Interviewer: The target is a STAS domain-containing protein from Desulfovibrionales, possibly just one domain of it, and the starting design is a 71-residue minibinder.

The target sequence is: MQTSNPSEGVVIAEVPEGTLTASNVDPFREEFNRILSESHDLKVLILDLSGFTFMDSAGLGTLIALLKKSSEQGREIKLAGLRKEVRVVFEITRAYKLFDIFDTTEEALRVVE

The starting sequence is: MDEEEARDRLLADAPAVEKVFEEMGEYFEERGDEEGVRVIDEAKRDWKRYRREFERERERERRRRRRRRRR

How does the binder sit?

Designer: Helix 1 lies against the target's F54, V88, V89 and I92. Helix 2 runs across the target's L60, I64, T93 and L98, and helix 3 meets its I92, R94 and K97. All the structures and binding changes here come from computation, with nothing measured.

Interviewer: The binder's E3, in helix 1, rests on the target's K84 and V88. What is the verdict on E3Y?

Designer: Strongly detrimental, by prediction. The variant has no reliable placement. Glutamate may suit the nearby positive lysine better than a bulky, neutral ring does.

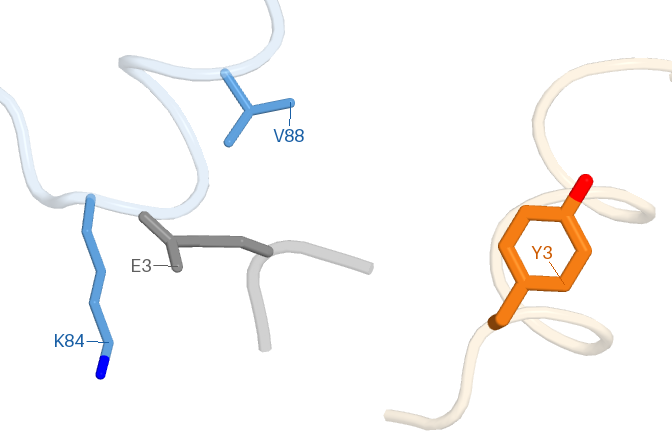
E3Y overlaid on the earlier pose near K84 and V88, with the old side chain gray, the new one orange and target residues blue. Only one of the repeated predictions is pictured each time, with dashes for its possible hydrogen bonds; the text counts only contacts that most of the models share.

Interviewer: Take D2H, E3W, R9M and F28Q. D2 grazes the target's E85, R9 lies on its F54, and F28 on its K97 and L98. Do these undermine the working design?

Designer: Yes, predicted binding falls sharply, and the pose is uncertain. An aromatic at position 3 appears again, but it cannot be singled out.

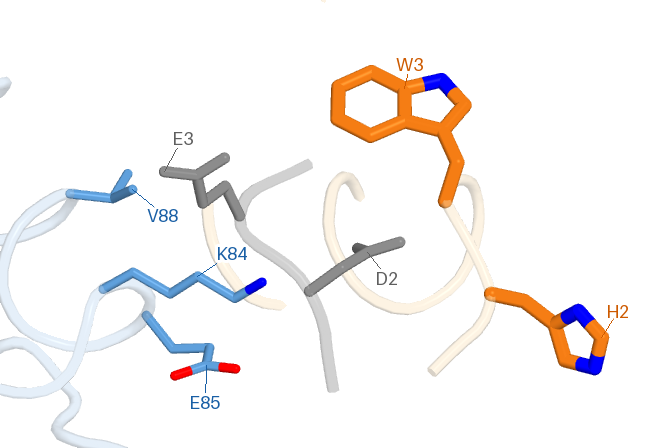
E3W and D2H overlaid on the earlier pose, with target K84, E85 and V88.

Interviewer: Now D2E, R7W, L10F and D13N. R7 contacts the target's I92, L10 its V89 and I92, and D13 hydrogen-bonds to its S57. Better or worse?

Designer: Worse, as modelled, with no dependable pose. Two larger rings might crowd helix 1 against the target.

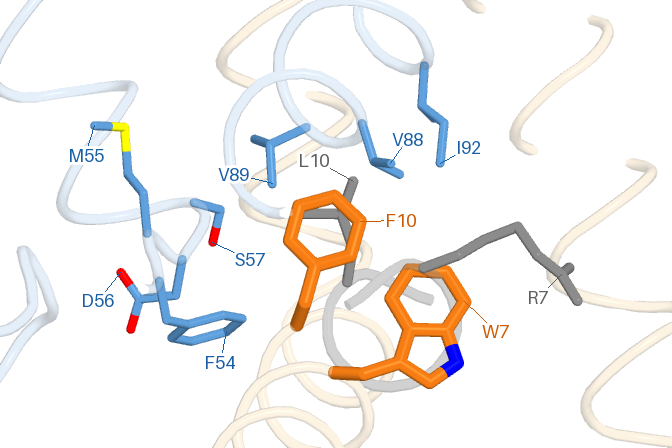
L10F and R7W overlaid on the earlier pose, near target S57, V88, V89 and I92.

Interviewer: With D2L, R9K, F21A and E23D, is binding preserved, improved or reduced? F21 sits on the target's T93, and E23 has a backbone hydrogen bond with its K68.

Designer: Reduced, the prediction says, and the placement is unresolved. Removing the ring at 21 could leave a hollow, though the other mutations may matter too.

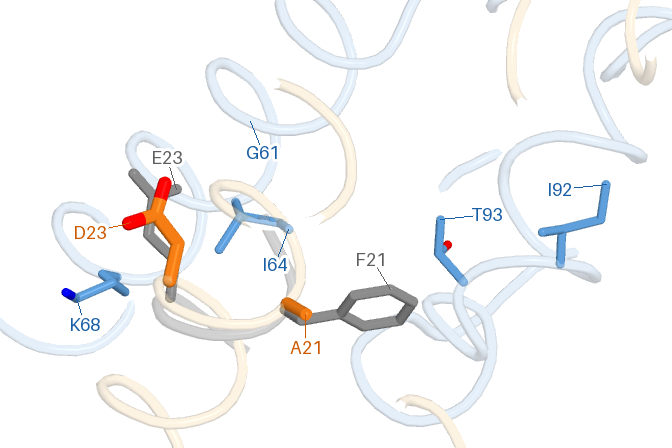
E23D and F21A, with target I64, K68, I92 and T93.

Interviewer: V20 contacts the target's S57 and L60, and M24 nestles among its I64, T93, A95 and L98. Your verdict on V20Q and M24Y, with D2R and E3D?

Designer: Heavily detrimental in the prediction, with no trustworthy pose. A polar amide and a large ring may fit this mostly nonpolar patch poorly.

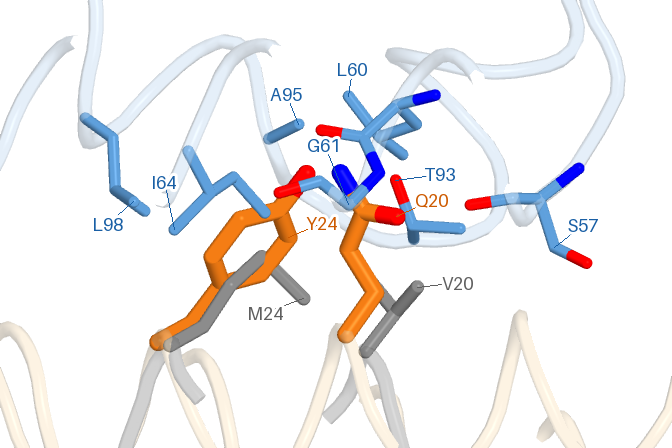
M24Y and V20Q overlaid on the earlier pose, among target S57, L60, I64, T93 and L98.

Interviewer: A6 faces the target's F54 and E85, and A43 its R94. Do A6W and A43W undermine the fit?

Designer: Yes, expected binding drops steeply, and no clear pose emerges. Alanines allow helices to approach closely, so either tryptophan could hold the partners apart.

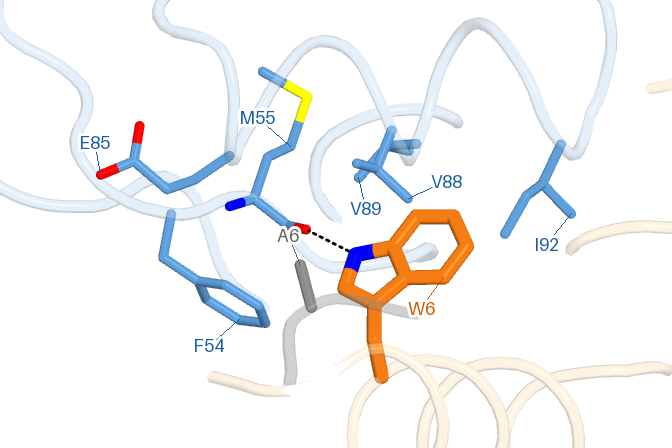
A6W, with target F54, E85, V88 and V89.

Interviewer: R7F alone replaces the arginine lying on the target's I92. Is that better or worse?

Designer: Neither, as predicted binding is about equal. F7 reaches the target's V88 as well as I92, and A6 and L10 gain contacts, but D13 loses its hydrogen bond. Those changes may cancel, and the starting sequence remains the working design.

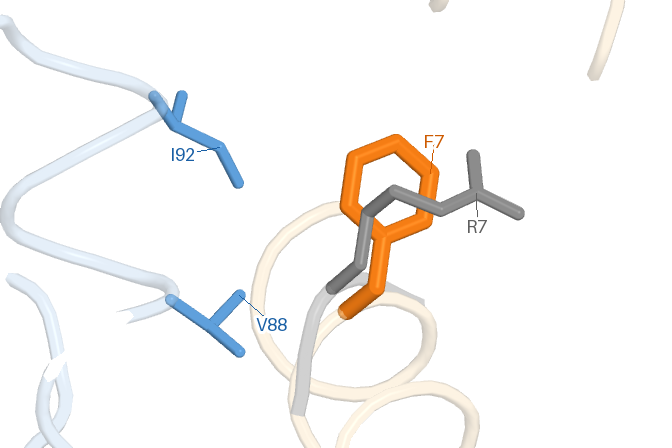
R7F beside target V88 and I92.

Interviewer: Y50, in helix 3, makes no lasting contact with the target. Does Y50M preserve, improve or reduce binding?

Designer: It greatly improves predicted binding. M50 settles on the target's I92, which the binder's W47 also touches. Flexible, nonpolar methionine can probably bend toward a surface the rigid ring misses. This becomes the working design.

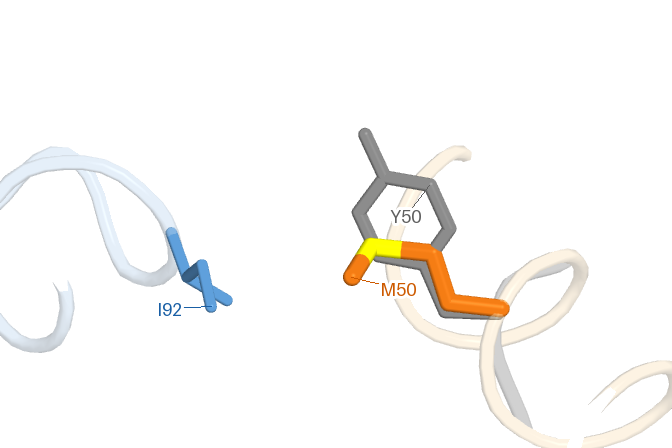
Y50M beside target I92.

Interviewer: Consider V17A, M24L, G25L and F28L in helix 2. V17 skims the target's S57 and T93, G25 has no steady partner, and M24 and F28 both meet its L98. Verdict?

Designer: Very detrimental, as computed. L24 keeps methionine's partners, but L28 loses the target's K97 and A17 slips off T93. R7 and D13 lose contacts too, while V20 and I40 gain some. Shrinking 17 and 28 may loosen the packing.

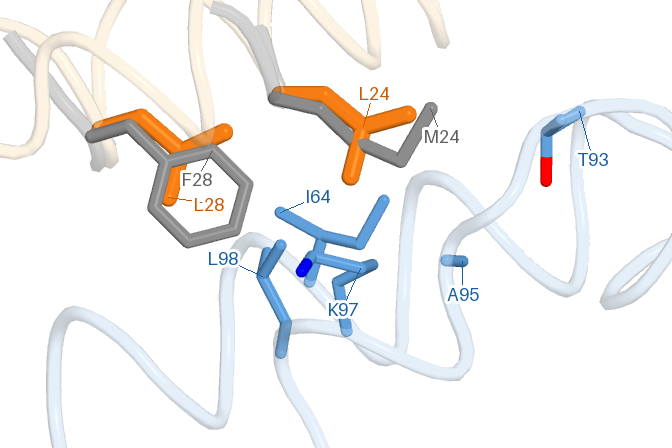
M24L and F28L, with target I64, T93, A95, K97 and L98.

Interviewer: E23M and F28Y change the residues at the target's K68 and at its K97 and L98. Do they undermine the working design?

Designer: Yes, severely, according to the prediction. M23 trades the hydrogen bond for packing on the target's G61 and I64, Y28 keeps the same neighbors, and helix 1 contacts shift. The added hydroxyl might be unwelcome, but the contacts don't explain so large a drop.

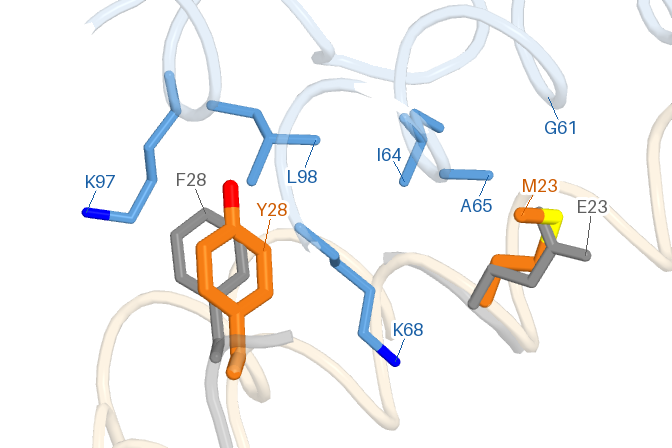
E23M and F28Y, with target G61, I64, K68, K97 and L98.

Interviewer: Pair M24L with Y27I. M24 sits between the target's I64 and L98, and Y27 lies on its L67, K68 and L98. Better or worse?

Designer: Better, by prediction, and both carry forward. L24 keeps all its partners, while I27 holds the target's K68 and L98 but gives up L67. Helix 1 trades contacts with I92 and S57 for V88 and D56. Compact, branched side chains may seat helix 2 more snugly, though neither mutation earns the credit alone.

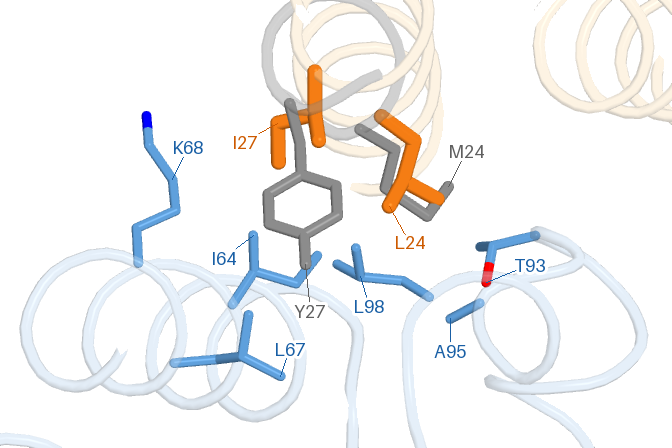
M24L and Y27I, with target I64, L67, K68, T93 and L98.

Interviewer: Try I27V, V39W, D46E and W47I. I27 meets the target's K68 and L98, V39 its R94 and K97, and W47 its I92, while D46 forms a salt bridge with its R94. Preserved, improved or reduced?

Designer: Greatly reduced in the model, with the pose in doubt. Added bulk at 39, lost bulk at 27 and 47, or the longer acid could each disturb the fit.

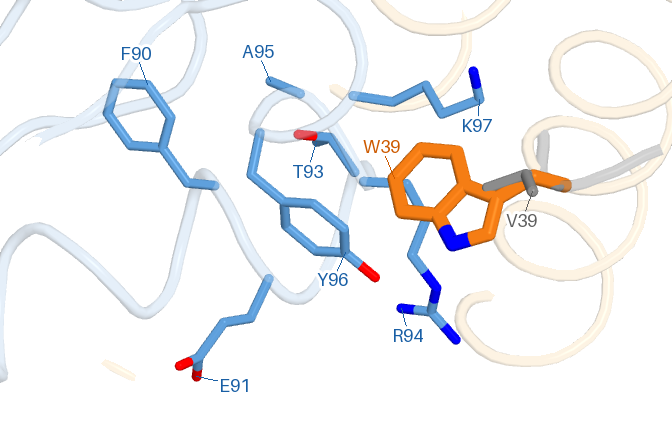
V39W overlaid on the earlier pose, near target R94, Y96 and K97.

Interviewer: What is the verdict on L24Y, F28Y, G36Y and I40D? L24 and F28 flank the target's L98, G36 brushes its K97, and I40 its T93 and R94.

Designer: Predicted to be highly detrimental. Y24 adds hydrogen bonds to the target's T93 and the backbone of A95, yet Y28 keeps only a faint touch on L98, D40 has no steady contact, and F21 leaves I92. The new bonds may not repay the weakened packing.

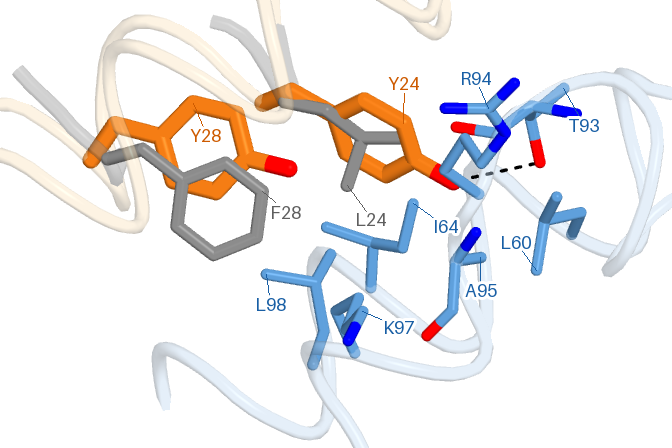
L24Y and F28Y, with target I64, T93, A95, K97 and L98.

Interviewer: D33 sits in a binder loop, with no consistent target contact. Does D33V undermine anything?

Designer: Yes, computed binding is far weaker. V33 makes no steady contact either, so the interface offers no explanation. Aspartate often stabilizes turns and helix starts, so the cost may lie in the binder's own fold.

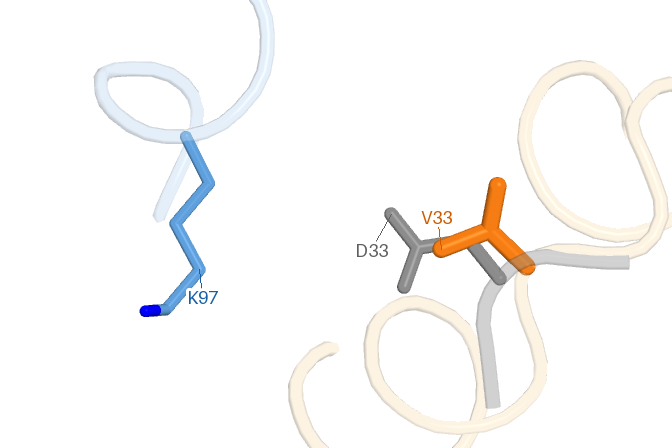
D33V, with target K97.

Interviewer: Take A6L, F21L, E23G and G36N. A6 now meets the target's F54 and V88, and F21 its I92 and T93. E23 just grazes its G61 and I64, and G36 its K97. Better or worse?

Designer: Worse, the model suggests. N36 packs against the target's K97, but L6 loses F54, L21 loses I92, and G23 has no steady partner. E3 comes away too, and D13 regains a bond to S57 but nears the like-charged target D56. The larger residue at 6 may displace helix 1.

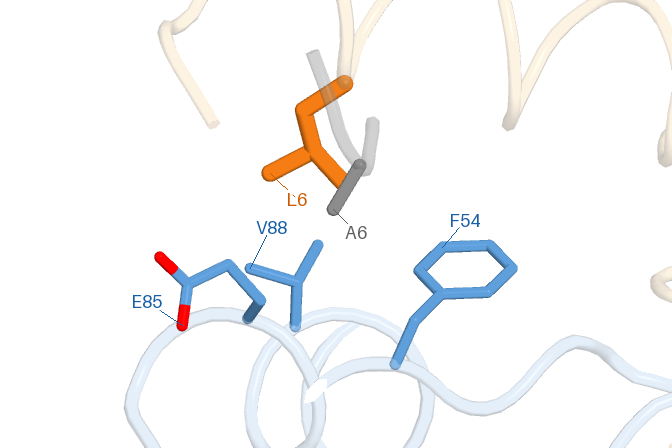
A6L, with target F54, E85 and V88.

Interviewer: And A14P, E23L, G36S and A43G? A14 has no regular partner, E23 and G36 touch only lightly, and A43 rests on the target's R94. Preserved, improved or reduced?

Designer: Improved, as predicted, so all are kept. L23 packs on the target's I64, S36 still skims K97, and P14 makes no steady contact. G43 only brushes I92 and R94, while I40 now leans on R94 and F21 leaves I92. Leucine may extend the nonpolar face, and proline may steady the start of helix 2, but their effects cannot be separated.

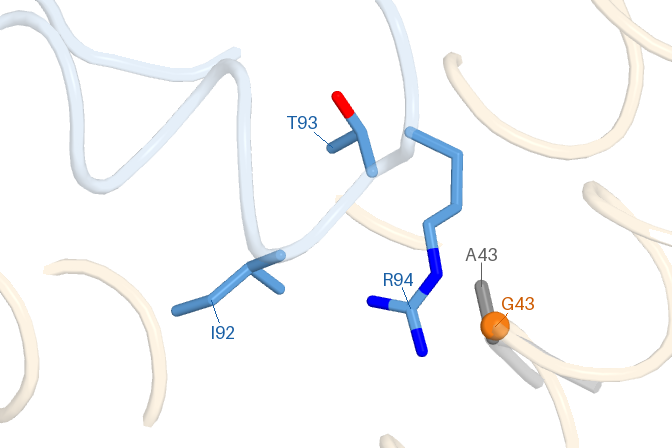
A43G, with target I92, T93 and R94.

Interviewer: Which design comes out best overall?

Designer: That one, carrying A14P, E23L, M24L, Y27I, G36S, A43G and Y50M. Its predicted binding is far better than the start's, and its modelled interface is confident.

Its sequence is: MDEEEARDRLLADPPAVEKVFELLGEIFEERGDEESVRVIDEGKRDWKRMRREFERERERERRRRRRRRRR

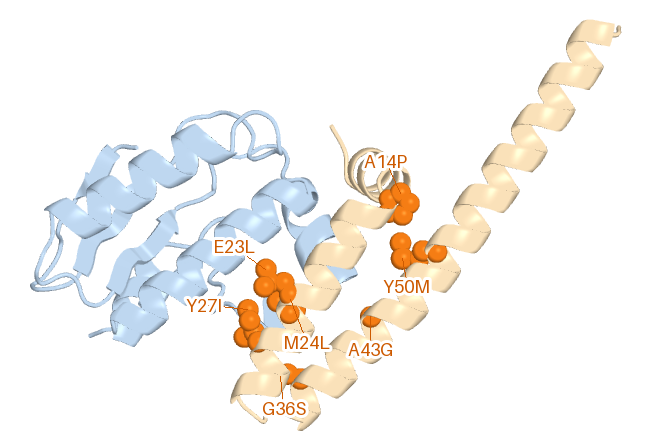
The final complex, with the target pale blue, the binder pale orange and the changed side chains as orange spheres.

Interviewer: What does this target want from a binder?

Designer: The predictions favor a close, largely nonpolar fit. On helix 2, that means V20, L23, L24 and I27 across the target's L60, I64 and L98, with phenylalanines at 21 and 28. On helix 3, W47 and M50 cover the target's I92, and D46 pairs with its R94. Methionine at 50 is the one gain isolated to a single mutation. Helix 1 supplies E3 near the target's K84, a small A6 by its F54, and L10 on its V88 and V89.

The predictions disfavor tyrosine at 3 and valine at 33. Less certainly, because they come in combinations, they also argue against bulk at 6, 39 and 43, tyrosine at 24, and replacing F21 or F28.